Q: The target is COMM domain containing 8, from Tetrapoda: MEPEEGTPLWQLQKLPAERGPQLLHKIIDGICGRAYPVYQDYHSVWESEEWIHVLEDVTKFFKAVVGKNLSDEEILQQLNQLNSSHQETIMKCVKSRKDEIKQALLREIVAISSAQLQDFDWQVKVVLQLK

The starting design is a 68-residue minibinder: SNPLREALETLKEAIHVIVYGGDGAKGEIDRLTKRVEELAEEAAKNPEYKDIAERMLAFMYRVLSIVQ

The predicted pose of the binder on its target:
Amino acid sequence: MEPEEGTPLWQLQKLPAERGPQLLHKIIDGICGRAYPVYQDYHSVWESEEWIHVLEDVTKFFKAVVGKNLSDEEILQQLNQLNSSHQETIMKCVKSRKDEIKQALLREIVAISSAQLQDFDWQVKVVLQLK
Amino acid sequence: SNPLREALETLKEAIHVIVYGGDGAKGEIDRLTKRVEELAEEAAKNPEYKDIAERMLAFMYRVLSIVQ
């Protein structure tokens, strides 16, 4: 039976627990600028549309958890509908890969920040010249 | 002496320290972010500056939330 939609990462319930670490670490590798896992390795678990949602939801989850620096308790509250094996795997991935994910987020912010600060420079010039 | 220009230059310094400053930068980050807040609030008293000053603050807080 399908798990309840709206529960964070509910699609992971279809994955055998022993395959969790490999999938999650490979998704984190993708976040960090390396290769994402390929659908061909998981087509027995998810249809291709479901796979797209799995990648998107897991990626968004790790970025949010690390980017907002959520506590273990806050993270577990989001995951309380998942079985304990998947919860444990997720917590281990966050703990072991947090610094790496944080650096990837910082690289994104550096790129965005440079563009945004240049845009503010231009806007300030315009506003002050109109005085 | 213009608070909007001063806010921008302080914001540039704050973003640099937030992104690159490392573990020892918390005191400097606190000082710089408070200074940006003060300058942006002063600039926002001028209706012509208000929108850009508020967007500078929103951007700074967004960067802080990702780094922290």

Where do they meet?

A: Binder helices 1 and 3 lie along a helical, largely hydrophobic target surface from K102 to L128, with K131 in a loop beyond. Here, residues numbered above 100 are the target's and the rest are the binder's. All structures and outcomes are computed, and none is confirmed by experiment. Each mutant is built on and compared with the incumbent, the best design so far.

Q: F59, in helix 3, rests against S113, Q116, L117 and F120. Is F59A likely to harm binding?

A: No, it is likely neutral, and the incumbent stays. Alanine only grazes Q116 and F120, while binder R62 gains contact with I109. The ring seems dispensable here.

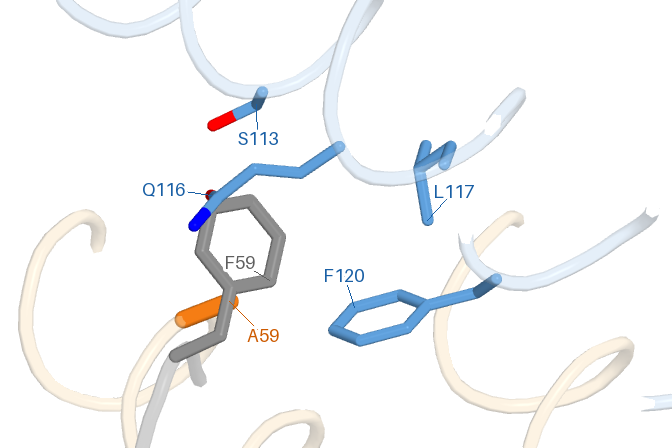
F59A beside target S113, Q116, L117 and F120, with the old side chain gray, the new one orange and the target blue. Dashes in these pictures mark polar contacts in a single prediction; only those that persist from model to model count as bonds in the text.

Q: L8, in helix 1, touches F120, D121 and V124. After L8P together with F59V, does predicted binding go down?

A: Yes, sharply, and no reliable pose emerges. Proline lacks the backbone hydrogen a helix needs, which makes it a suspect, but the two changes are not separated.

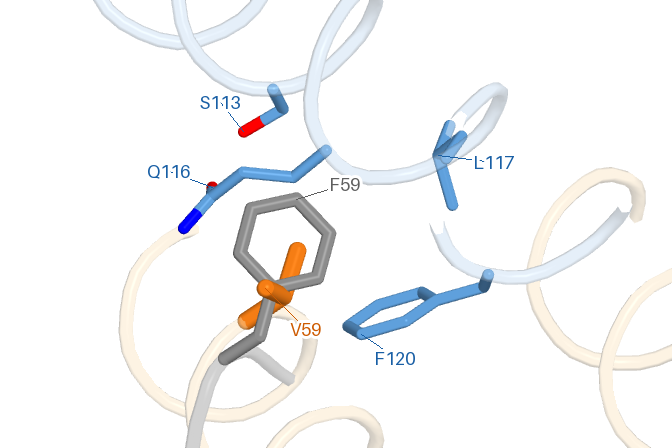
F59V with target S113, Q116, L117 and F120.

Q: Is L8N alone, a polar group in that same spot, predicted to strengthen or weaken binding?

A: Neither; predicted binding stays about the same. Asparagine keeps V124 and hydrogen-bonds to D121, perhaps making up for the lost F120 contact.

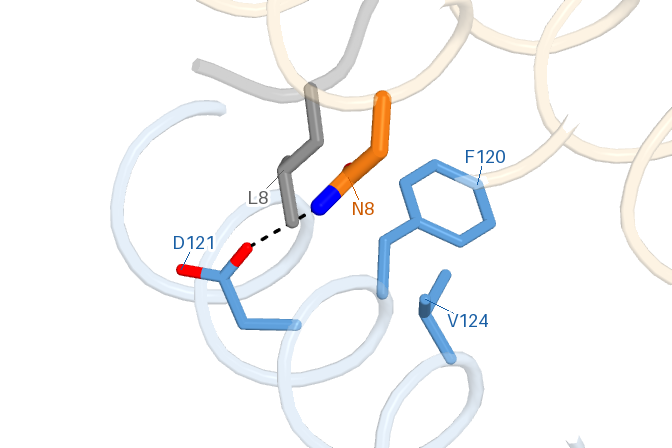
L8N with target F120, D121 and V124.

Q: K12, in helix 1, touches L117 and forms a salt bridge with D121; M56, in helix 3, meets F120. Suppose K12F and M56W were introduced. What would happen?

A: Binding would probably weaken greatly, and the model cannot place the binder with confidence. Phenylalanine cannot form the salt bridge, and tryptophan may crowd F120; either could be responsible.

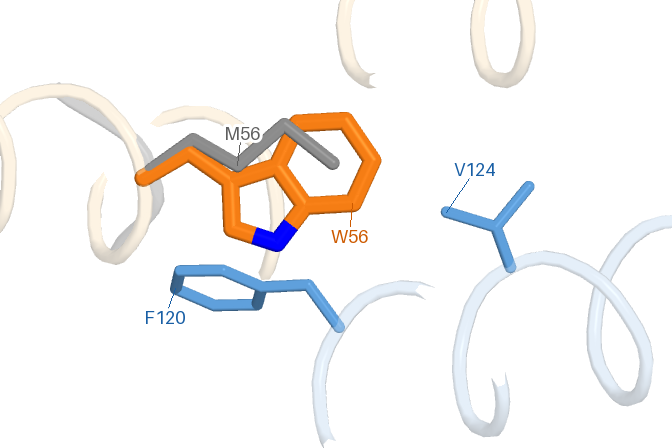
M56W overlaid on the incumbent's pose, with target F120 and V124.

Q: Both L8 and F59 touch F120. Is L8E with F59Q an upgrade or a downgrade?

A: A predicted downgrade. E8 hydrogen-bonds to the backbone of D121 but brings its negative charge close to that aspartate. Q59 hydrogen-bonds to S113 and touches Q116. Charge repulsion may contribute, as may both residues leaving F120.

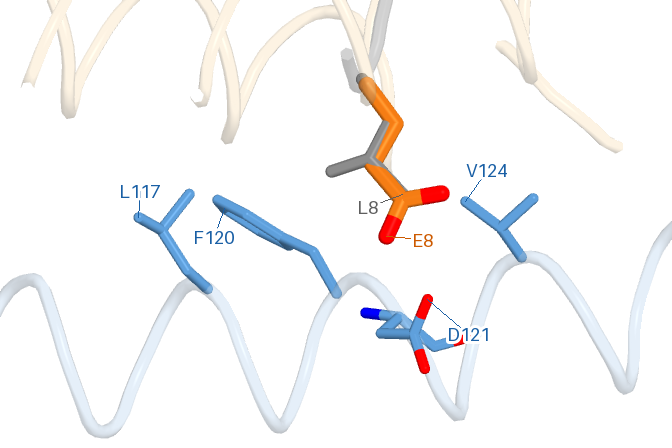
L8E with target L117, F120, D121 and V124.

Q: I52, in helix 3, leans on Q123. Would I52W, with L8A trimming the side chain on F120, D121 and V124, strengthen the grip?

A: No, the predicted grip is far weaker, with no dependable pose. Removing bulk in one place and adding it in another may spoil the fit, though neither change can be singled out.

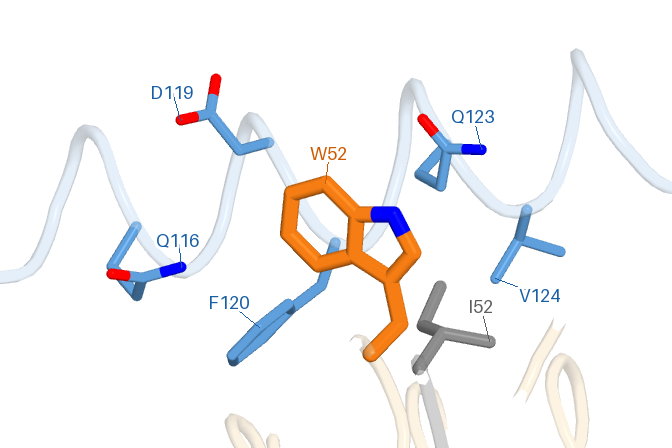
I52W with target Q116, D119, F120, Q123 and V124.

Q: Is I52L, which only reshapes the side chain facing Q123, likely to be harmful?

A: No, likely neutral, so it is not kept. Leucine reaches F120 and V124 as well as Q123, but binder R55 loses F120 and Y49 no longer packs against K131. The gains and losses may cancel.

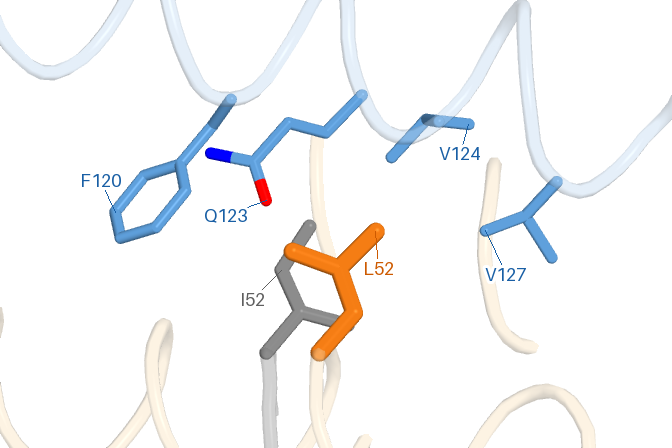
I52L with target F120, Q123, V124 and V127.

Q: D23 sits in a binder loop with no lasting target contact. Does binding drop after D23E?

A: No, it is predicted to stay level. Glutamate keeps the charge and likewise makes no stable contact.

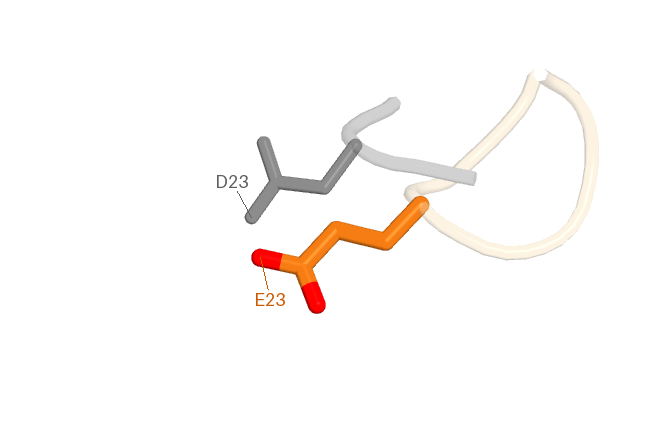
D23E, with no target residue near enough to draw.

Q: Y49, in helix 3, lies against V127, L128 and K131, hydrogen-bonding to the lysine. Is Y49D, together with M56L at F120, predicted to strengthen or weaken binding?

A: To strengthen it greatly, and this mutant becomes the incumbent. D49 trades the ring's packing for a salt bridge with K131, while L56 stays on F120. Binder I15 gains S113, and F59 shifts from L117 to I112. The charge pair is a plausible cause, though this mutant alone cannot establish that.

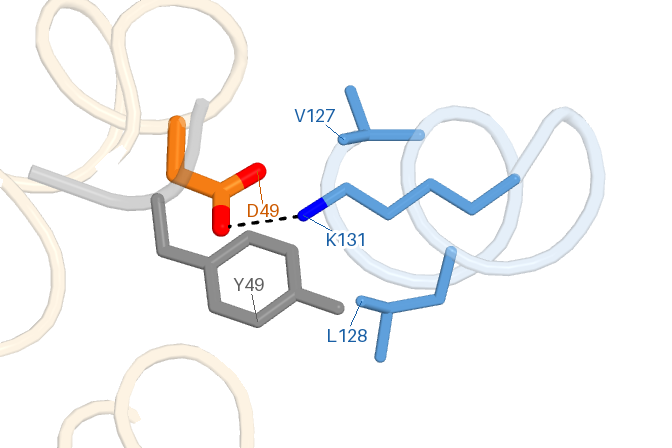
Y49D with target V127, L128 and K131.

Q: Suppose D23E, in the non-contacting loop, came with L56M, restoring methionine at F120. What would happen?

A: Binding would probably weaken a great deal. E23 still has no steady partner and M56 still meets F120. Binder I15 loses S113, and F59 and R62 lose I112, while other contacts appear. Nothing at the changed positions explains so large a drop.

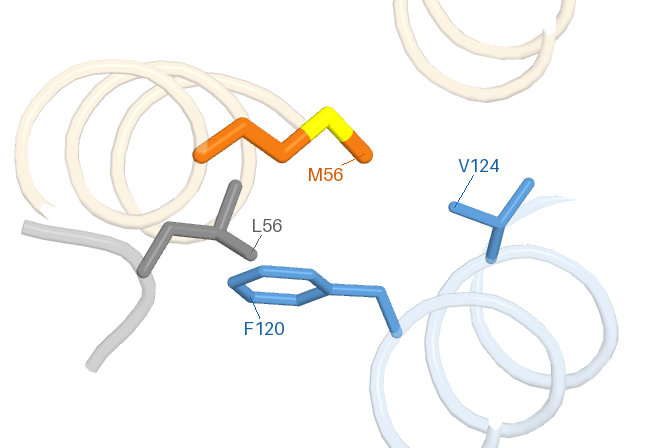
L56M with target F120 and V124.

Q: Is L56M by itself, at that F120 contact, an upgrade or a downgrade?

A: Neither; a sideways move in the predictions, so L56 stays. Methionine holds F120, and binder L11 regains it. This mutant differs from the start only by Y49D, so that change appears to carry the earlier gain.

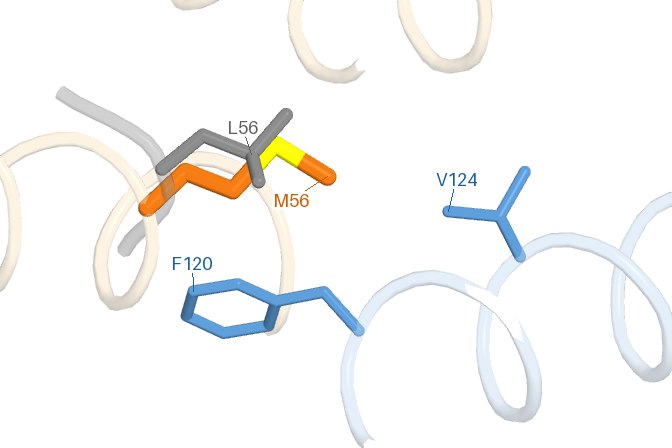
L56M on its own, with target F120 and V124.

Q: V63, in helix 3, sits against I109. Would V63N strengthen the grip?

A: No, the modelled grip weakens severely, and no trustworthy pose is found. Isoleucine's side chain offers no hydrogen bonds, so burying a polar amide against it is probably costly. At position 8, asparagine has D121 as a partner.

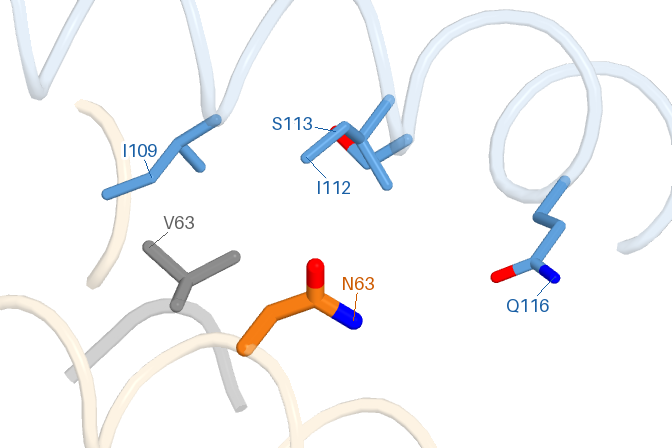
V63N with target I109, I112, S113 and Q116.

Q: R5, in helix 1, now forms a salt bridge with D121 and touches V124; I52 meets Q123 and V127. Is R5M with I52L likely to be harmful?

A: No, likely neutral, and neither is adopted. M5 gives up the salt bridge and lies on V124 and L128, while L52 covers F120, Q123 and V124. A loss at one position could be masking a gain at the other.

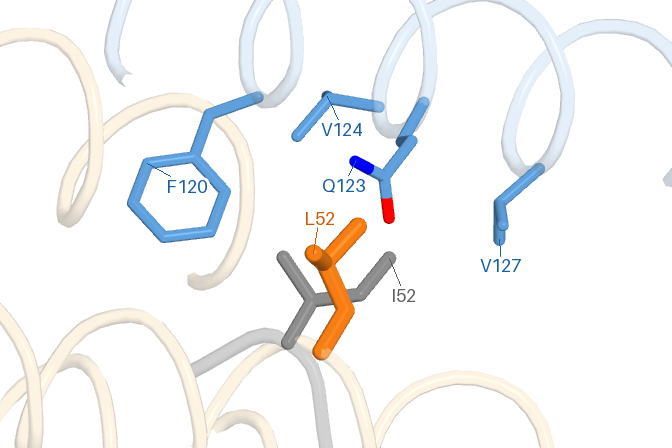
I52L with target F120, Q123, V124 and V127.

Q: V19, in helix 1, touches I109 and V110; R55, in helix 3, lies on F120 and hydrogen-bonds to Q123. After V19F and R55Q, does binding go down?

A: Yes, steeply, according to the model. F19 adds S113, but Q55 loses the hydrogen bond, I15 loses S113, and F59 and R62 leave I112. The ring may displace its neighbors, or the missing bond may matter.

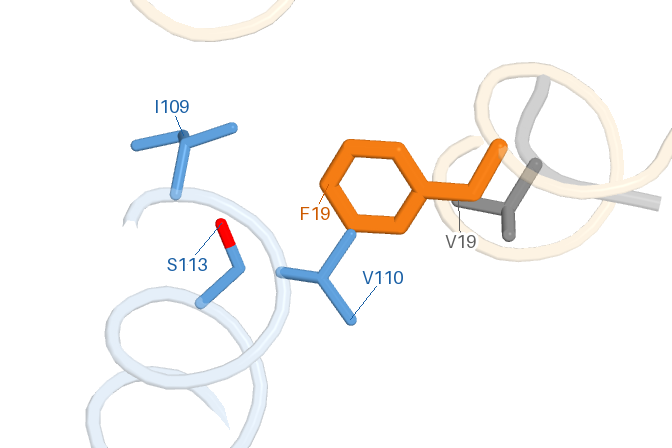
V19F with target I109, V110 and S113, the earlier binder overlaid on the new pose.

Q: V17, in helix 1, has no regular target contact. Is V17A, with L56M at F120, predicted to strengthen or weaken binding?

A: To weaken it greatly. A17 stays off the target and M56 keeps F120, but R5 loses V124, I15 loses S113 and F59 loses I112. Since L56M alone is neutral, V17A or the combination seems responsible, perhaps by disturbing the binder's own packing.

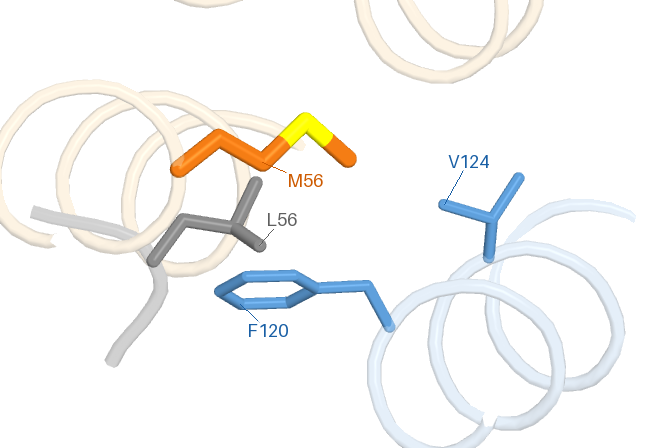
L56M in the mutant carrying V17A, with target F120 and V124.

Q: Suppose I52L alone were introduced into this incumbent, where isoleucine touches Q123 and V127. What would happen?

A: Binding would likely improve, and this becomes the incumbent. Leucine branches farther from the backbone and trades V127 for F120 and V124, keeping Q123. It makes those contacts in the neutral mutants too, so the benefit seems to depend on context: D49 and L56 are present, and R5 is intact.

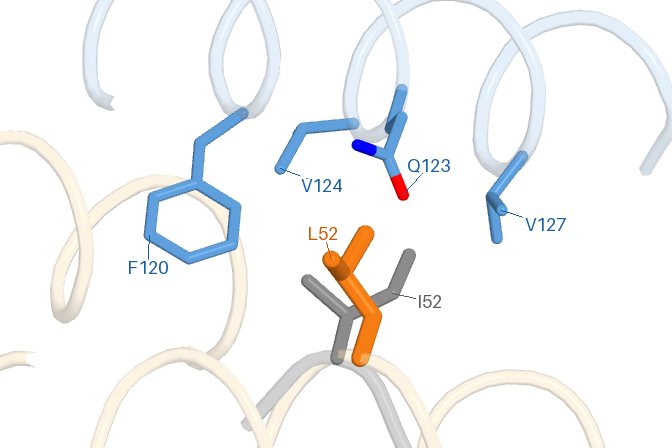
I52L on its own, with target F120, Q123, V124 and V127.

Q: F59 now contacts I112, S113, Q116 and F120. Is F59Y an upgrade or a downgrade?

A: A large predicted downgrade. Tyrosine keeps those partners, adds L117 and hydrogen-bonds to S113, and D23 gains a salt bridge with K102, while K12 loses L117. The contacts do not readily explain the drop. As alanine is tolerated in the starting design, accommodating the extra hydroxyl may be the difficulty.

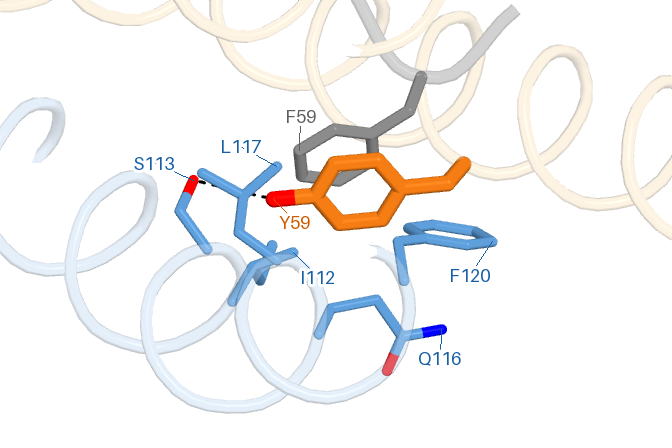
F59Y with target I112, S113, Q116, L117 and F120.

Q: L4, early in helix 1, touches V124. Would L4Y strengthen the grip?

A: No, it is expected to weaken it. Tyrosine still meets V124, but R5 loses its salt bridge with D121, L11 loses L117 and V19 loses I109. The larger ring may nudge the whole helix.

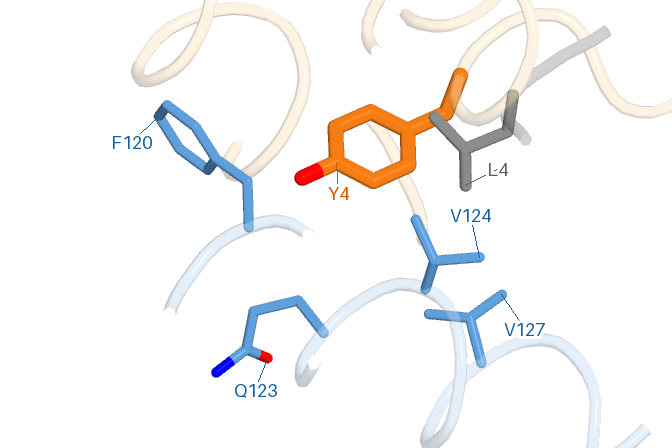
L4Y with target F120, Q123, V124 and V127.

Q: L52 covers F120, Q123 and V124, and I66, in helix 3, covers L105, E108 and I109. Is L52E with I66T likely to be harmful?

A: Yes, likely very harmful, and the pose becomes uncertain. Both put polar groups against largely hydrophobic patches, a plausible cost, though their shares are unknown.

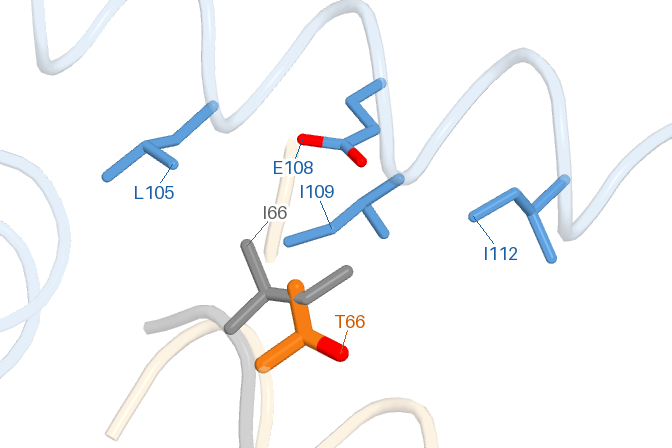
I66T with target L105, E108, I109 and I112.

Q: Which design is best overall?

A: The one carrying Y49D, I52L and M56L, predicted to bind far better than the start, with a confidently modelled interface: SNPLREALETLKEAIHVIVYGGDGAKGEIDRLTKRVEELAEEAAKNPEDKDLAERLLAFMYRVLSIVQ

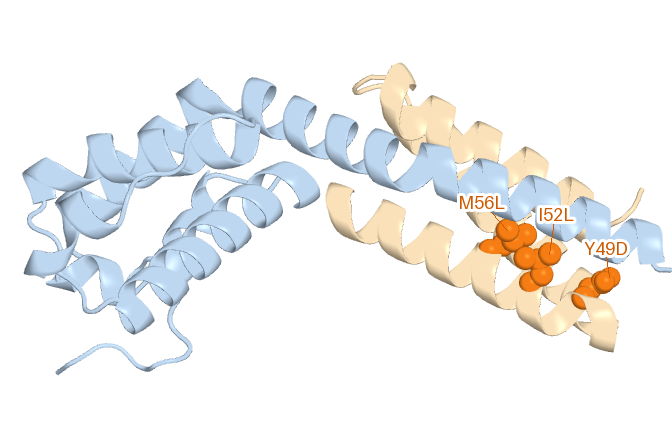
The final complex, with the target pale blue, the binder pale orange and side chains that differ from the start as orange spheres.

Q: What does this target want from a binder?

A: The predictions favor medium-sized hydrophobic side chains along the helical surface: leucine at 4 and 52 by V124, leucine or methionine at 56 on F120, and valine at 63 on I109, with V19 and I66 retained nearby. They also favor complementary charge, above all aspartate at 49 for K131. The best design keeps R5 and K12 paired with D121, and R55 hydrogen-bonded to Q123, though their separate contributions are untested. In the starting design, position 8 tolerates asparagine and 59 tolerates alanine.

They disfavor asparagine at 63 and tyrosine at 4 or 59. Paired changes suggest, less firmly, avoiding proline in helix 1, an acid beside D121, polar groups at 52 and 66, and large rings at 12, 19, 52 and 56. Extra contacts do not guarantee better predicted binding, and even changes away from the interface can prove costly in combination.